Nanobody substitutions against an OST-HTH/LOTUS domain protein

The starting design is a nanobody that sits across helices, strands and a loop of its target, an OST-HTH/LOTUS domain-containing protein from Sphingomonadaceae.

Target sequence: MKKPPTAAVPLIRTALAQLDDLDSWHSLGAVGSRLNVLLSDFDPRTYGCSKLLSLIEKSGAFNVRRDDLRVYIRPKKD

Starting nanobody: QVQLQESGGGLVQAGGSLRLSCAASGRTDSIDYMGWFRQAPGKEREFVATISLDTGSAYYTDSVKGRFTISRDNAKNTVYLQMNSLKPDDTAVYYCAAERFTDNWGDTEIIPLYWGQGTQVTVSS

Co-folded model of the target and the binder:
Amino acid sequence: MKKPPTAAVPLIRTALAQLDDLDSWHSLGAVGSRLNVLLSDFDPRTYGCSKLLSLIEKSGAFNVRRDDLRVYIRPKKD
Amino acid sequence: QVQLQESGGGLVQAGGSLRLSCAASGRTDSIDYMGWFRQAPGKEREFVATISLDTGSAYYTDSVKGRFTISRDNAKNTVYLQMNSLKPDDTAVYYCAAERFTDNWGDTEIIPLYWGQGTQVTVSS
Repeated sequence: MKKPPTAAVPLIRTALAQLDDLDSWHSLGAVGSRLNVLLSDFDPRTYGCSKLLSLIEKSGAFNVRRDDLRVYIRPKKD
Repeated sequence: QVQLQESGGGLVQAGGSLRLSCAASGRTDSIDYMGWFRQAPGKEREFVATISLDTGSAYYTDSVKGRFTISRDNAKNTVYLQMNSLKPDDTAVYYCAAERFTDNWGDTEIIPLYWGQGTQVTVSS
């Protein structure tokens, strides 16, 4: 069953908190690695997305910054 | 396999505007982003702006935020860079790039696979 992209937000926030602190910029690669540790069968396709970045973009809950060839994310402030 | 053709460069006074176009042809099924890099004389090529062909999300380097807008027309496989409030520091050759986002879960990066020939933008003071 396909879930909405917003349903991934708690898991992604947990991954961010485990990397350092929740409010820091984290590389997308580091976030993806942490997600695989948290849930070994994590797959953006569960949320109708082919790629992690598309899931993050469609969730609407994260700021995304591009620096040269790297992508960084952090949660949007409430 | 992908050819990129830029157009729209030229000479403009500071404060002016230009609109760059980049049309892609060939096999585009592996391309996730299209966008622009620029290279000023004596400097390294730098990222300017890119847009997701899937989601339409756009990203900009800090120095152009609020002044440049990237947009897409997927039916024409074309992206546009609207450059407003141009400054002499924006003078550079602008290169269109077609980029792949790797989808290795946990190990991700952007790879510019194809480049255009470049179009000169010159902003006079």

Residues are numbered sequentially along each chain, without an antibody scheme. The binder's CDR1 and CDR2 gather around target Glu57, while CDR3 reaches from target Gly29 and Lys51 to Arg66, Leu69 and Val71. All structures and binding verdicts here come from computation, not experiment. Each design is built on and compared with the reference, the best design so far.

Design 1. In CDR3, p.Gly106Trp leaves predicted binding about the same. The glycine's backbone hydrogen bond to target Ser33 gives way to ring contacts with target Gly32 and Asn36. Binder Phe101 loses its backbone bond to target Lys51, and binder Ile110 leaves target Val71, so gains and losses may cancel.

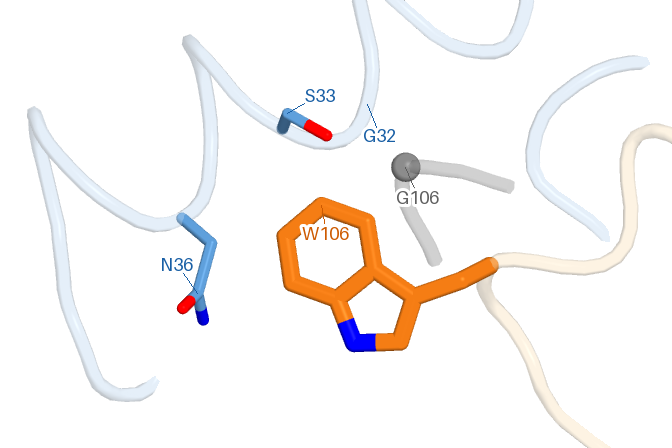
The p.Gly106Trp site near target Gly32, Ser33 and Asn36, with the old binder superposed on the new pose (old residue gray, new orange, target blue). The close-ups each come from a single predicted structure, whose polar contacts are dashed; the description keeps to bonds found in a majority of the models.

Design 2. With p.Trp105His in CDR3, the nanobody is about as likely to bind, by the model. Tryptophan rests against target Pro44 and Leu52, whereas the smaller, polar histidine hydrogen-bonds to target Asn36. Framework Phe37 also parts from target Leu69. The large ring appears dispensable.

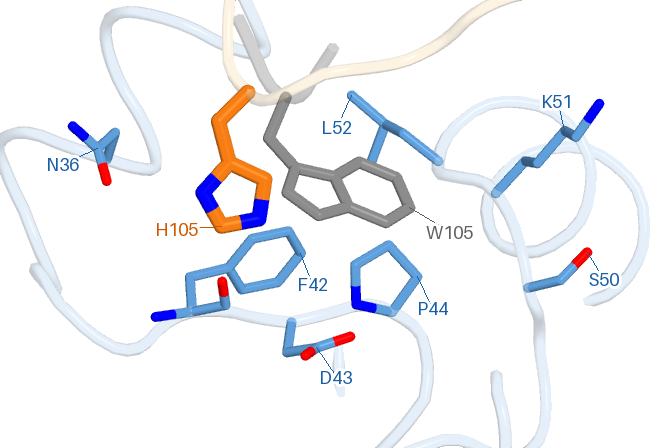
The p.Trp105His site among target Asn36, Pro44, Lys51 and Leu52.

Design 3. The CDR3 substitution p.Asp107Tyr makes no real difference to predicted binding. Aspartate only grazes target Gly29, and tyrosine finds no lasting partner. Binder Ile110 loses its backbone bond to target Leu69 at no evident cost.

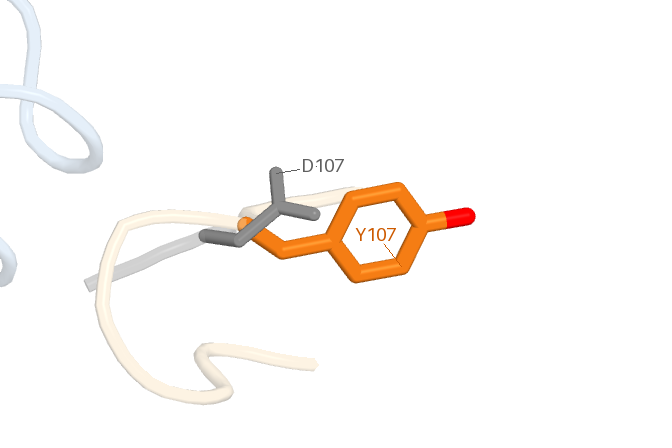
The p.Asp107Tyr site, with no target residue near enough to show.

Design 4. Predicted binding holds level with p.Gly106Asp in CDR3. The backbone bond to target Ser33 goes and aspartate adds no stable contact, suggesting that this bond contributes little.

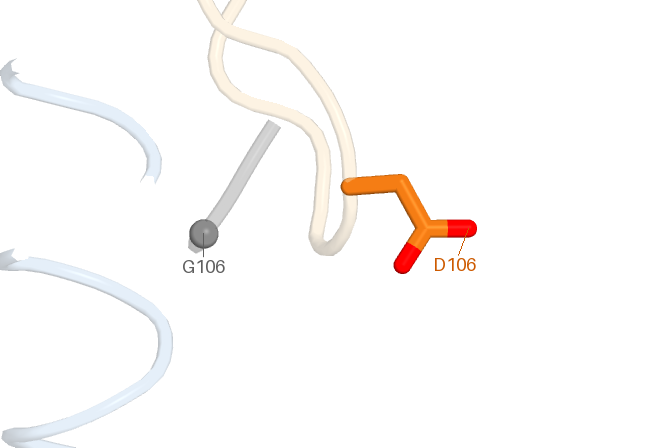
The p.Gly106Asp site, with the old binder superposed on the new pose and no target residue in range.

Design 5. Introducing p.Asp107Ser in CDR3 has little effect on predicted binding. Serine gives up the marginal touch on target Gly29, and binder Ile110 again loses its backbone bond to target Leu69. Large and small side chains fare alike, as expected at the edge of an interface. The starting design remains the reference.

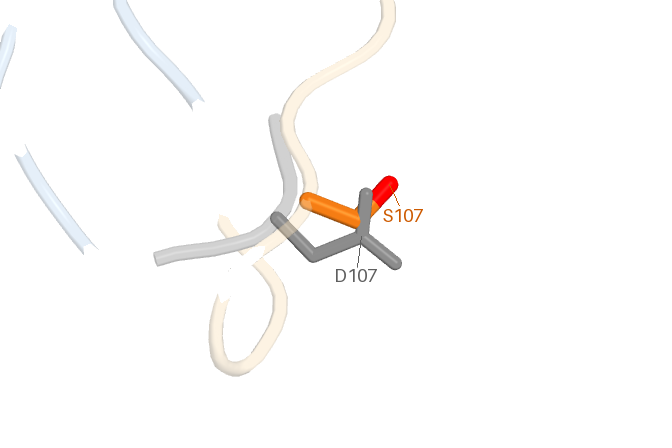
The p.Asp107Ser site, with no target residue close by.

Design 6. Together, p.Tyr33Glu in CDR1, p.Tyr59Asn in CDR2, and p.Asp103Asn and p.Gly106Ser in CDR3 are predicted to diminish binding sharply. The complex cannot be placed reliably, so the new contacts are unknown. In the reference, both tyrosines hydrogen-bond to target Glu57 and cover target Leu53, Val64 and Arg66 between them, while positions 103 and 106 meet target Lys51 and Ser33. Removing the rings and putting an acid near Glu57 could be costly, but no substitution is isolated.

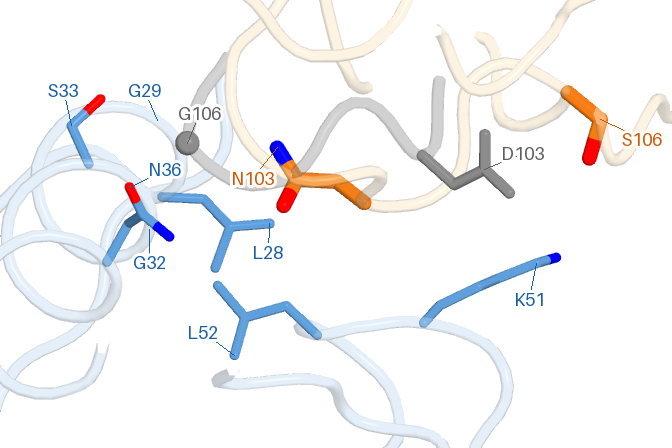
The p.Asp103Asn and p.Gly106Ser sites with target Gly29, Ser33, Asn36 and Lys51.

Design 7. Combining p.Asp103Ile, p.Gly106Gln, p.Asp107Asn and p.Ile110Pro, all in CDR3, makes the nanobody less likely to bind, by the model. Ile103 loses target Lys51, Gln106 bonds to target Asn36 instead of Ser33, and Asn107 has no firm partner. Pro110 merely brushes target Arg66, Leu69 and Val71, which isoleucine lies against, and loses the backbone bond to Leu69. Binder Thr50 and Phe101 also shed contacts. Proline, short and lacking a backbone NH, is a plausible but unproven cause.

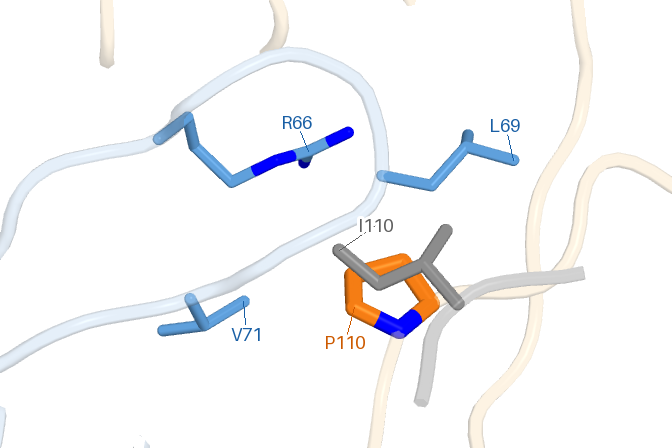
The p.Ile110Pro site facing target Arg66, Leu69 and Val71.

Design 8. In CDR3, p.Ile110Phe is predicted to boost binding greatly. Phenylalanine keeps the same target partners, Arg66, Leu69 and Val71, and the backbone bond to Leu69. Its broad ring may fill this patch better than a branched chain does. Elsewhere, binder Asp62 gains a salt bridge to target Arg65, and binder Trp105 and Glu109 reach target Ser33 and Leu69, respectively. This becomes the reference.

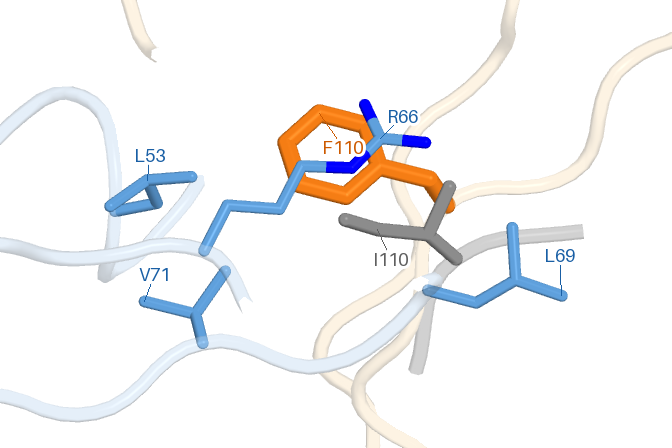
The p.Ile110Phe site with target Leu53, Arg66, Leu69 and Val71.

Design 9. A nanobody carrying p.Ser52Arg in CDR2 is far less likely to bind, by the model. Serine only skims target Glu57, and with arginine no dependable pose emerges. Although the charges are complementary, there may be no room for so long a side chain.

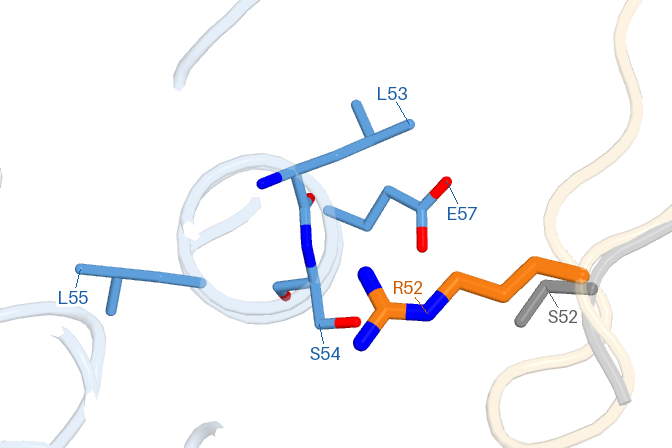
The p.Ser52Arg variant superposed on the earlier pose, near target Leu53, Ser54 and Glu57.

Design 10. The CDR2 substitution p.Ser57Phe is predicted to boost binding. Serine contacts target Glu57, and phenylalanine keeps that contact while extending to Val64 on a target strand. Covering this nonpolar surface probably outweighs the lost contact between binder Thr108 and target Leu28. The reference now carries Phe57 and Phe110.

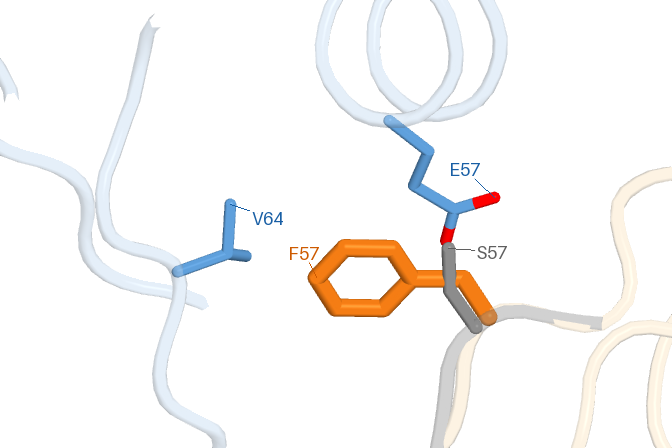
The p.Ser57Phe site against target Glu57 and Val64.

Design 11. In CDR3, p.Phe110Leu is predicted to diminish binding severely. Leucine keeps target Arg66, Val71 and the backbone bond to Leu69, but no longer nestles against Leu69. Binder Phe101 loses target Val71, while binder Tyr33 regains target Leu53. Hydrophobicity alone seems insufficient without the ring's size and shape.

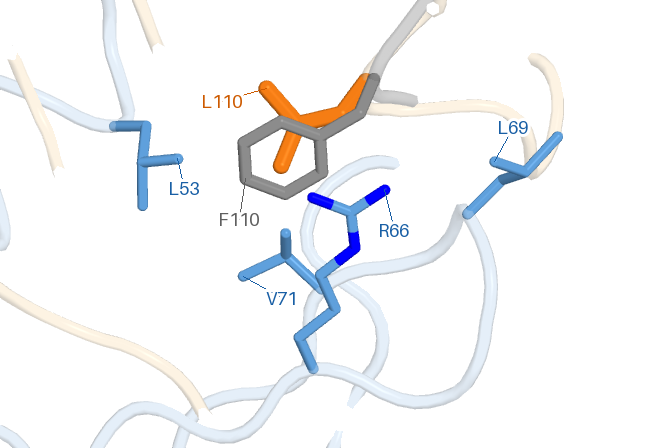
The p.Phe110Leu site with target Leu53, Arg66, Leu69 and Val71.

Design 12. With p.Asp54Ser and p.Phe57Tyr in CDR2, plus p.Asp107Thr and p.Phe110Tyr in CDR3, the nanobody is much less likely to bind, by the model. Salt bridges that the reference makes from Asp54 to target Lys58 and from Asp107 to target Arg70 both disappear. Tyr57 keeps phenylalanine's partners and binder Thr50 regains target Arg66, but Tyr110 loses target Val71. The lost charges or a hydroxyl in a nonpolar patch could each be responsible.

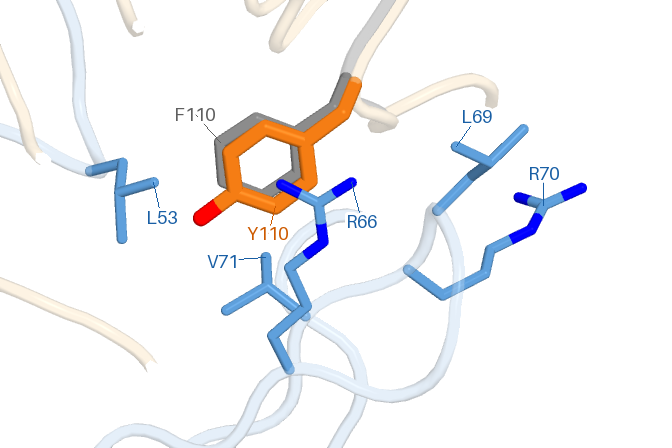
The p.Phe110Tyr site among target Leu53, Arg66, Leu69, Arg70 and Val71.

Design 13. Predicted binding is essentially unchanged by p.Thr108Tyr in CDR3. Threonine hydrogen-bonds to the backbone of target Gly29, whereas tyrosine spreads over target Leu28, Gly29 and Leu52. Binder Trp105 slips off target Asn36. The exchange looks even, and the reference stays.

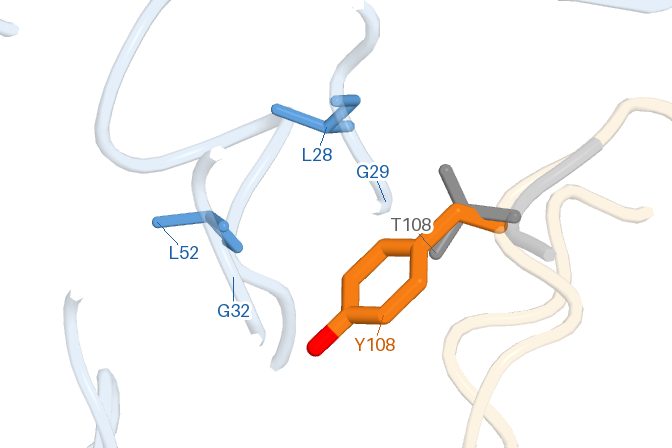
The p.Thr108Tyr site by target Leu28, Gly29, Gly32 and Leu52.

Design 14. Joining p.Thr55Ser in CDR2 with p.Phe101Trp, p.Asp103Glu and p.Thr108Tyr in CDR3 is predicted to boost binding. Ser55 preserves threonine's contacts with target Glu57 and Lys58. Trp101 keeps target Leu28, Leu53 and Val71 and leans on Lys51 in place of a backbone bond. The longer Glu103 hydrogen-bonds to the backbone of target Leu53 as well as Leu52. Tyr108 covers target Leu28 and Gly29, while binder Asp32 loses its salt bridge to target Lys51. Since p.Thr108Tyr is neutral alone, the larger ring at 101 and longer reach at 103 are plausible contributors, though neither is isolated. The whole set enters the reference.

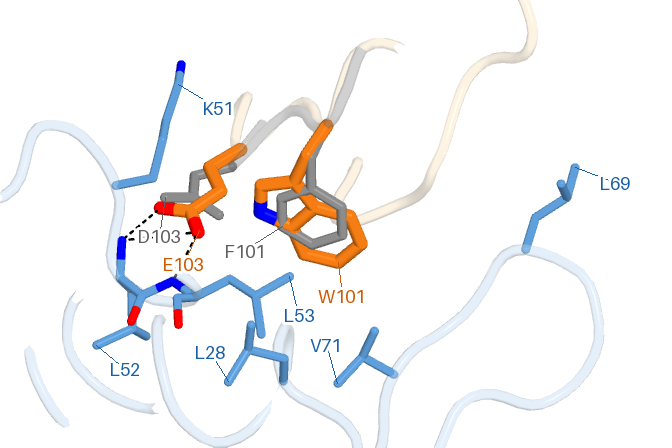
The p.Phe101Trp and p.Asp103Glu sites with target Leu28, Lys51, Leu52, Leu53 and Val71.

Design 15. The CDR3 reversion p.Phe110Ile makes the nanobody far less likely to bind, by the model. Isoleucine keeps the backbone bond to target Leu69 but stops lying against that residue, and binder Glu103 loses its bond to target Leu53. Restored salt bridges from binder Asp32 and Asp107 to target Lys51 and Arg70 do not compensate, again pointing to the ring's fit.

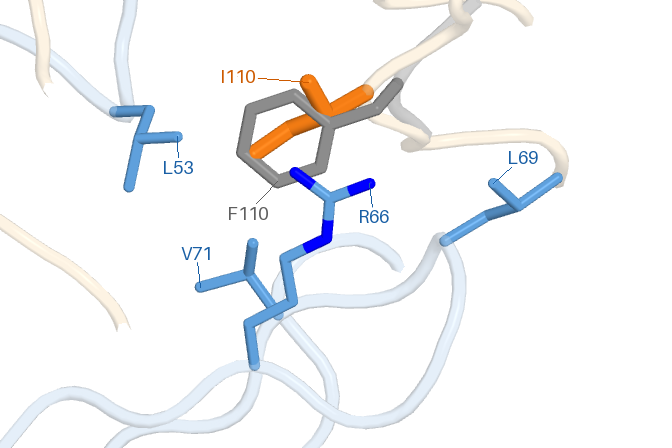
The p.Phe110Ile site with target Leu53, Arg66, Leu69 and Val71.

Design 16. Together, p.Ser52Tyr and p.Tyr59Ser in CDR2 and p.Tyr108Trp and p.Phe110Pro in CDR3 are predicted to diminish binding drastically. No trustworthy pose results. The set adds bulk beside target Glu57 and Leu28 and removes the rings that contact target Val64, Arg66, Leu69 and Val71. These effects cannot be separated.

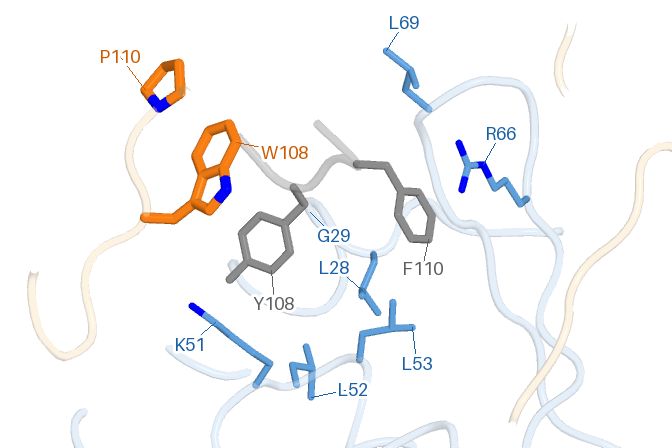
The p.Tyr108Trp and p.Phe110Pro variant superposed on the earlier pose, near target Leu28, Gly29, Arg66 and Leu69.

Design 14 is the best overall, carrying p.Thr55Ser, p.Ser57Phe, p.Phe101Trp, p.Asp103Glu, p.Thr108Tyr and p.Ile110Phe. Its interface is confidently modelled, and it is far more likely to bind than the starting design, by the model.

Final nanobody: QVQLQESGGGLVQAGGSLRLSCAASGRTDSIDYMGWFRQAPGKEREFVATISLDSGFAYYTDSVKGRFTISRDNAKNTVYLQMNSLKPDDTAVYYCAAERWTENWGDYEFIPLYWGQGTQVTVSS

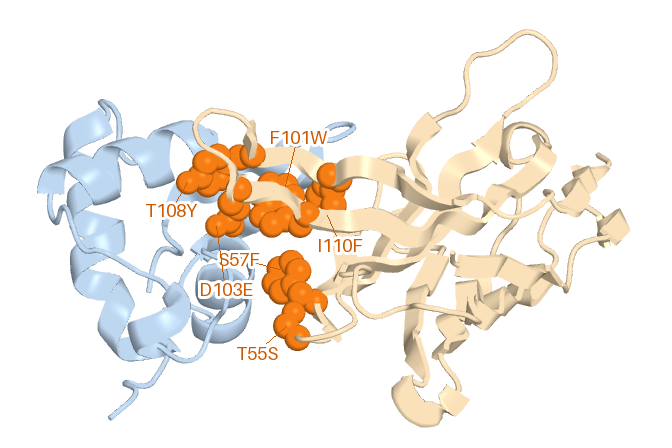
The final complex, with the target pale blue, the binder pale orange and side chains changed from the start as orange spheres.

The predictions most clearly favor phenylalanine at binder position 110, against target Arg66, Leu69 and Val71, followed by phenylalanine at 57, over target Glu57 and Val64. The favored interface also has Tyr33, Ser55 and Tyr59 hydrogen-bonding to target Glu57, and acids at 54 and 99 paired with target Lys58 and Arg66, though none of these is tested alone. Trp101 and Glu103 suit the target's Lys51 to Leu53 stretch as part of a combination. Binder positions 105 to 108 tolerate varied side chains, with little gain from any single substitution tried. The predictions argue against leucine or isoleucine at 110 and arginine at 52 and, less certainly, against proline or tyrosine at 110, other bulky residues at 52, and removal of the tyrosines at 33 and 59.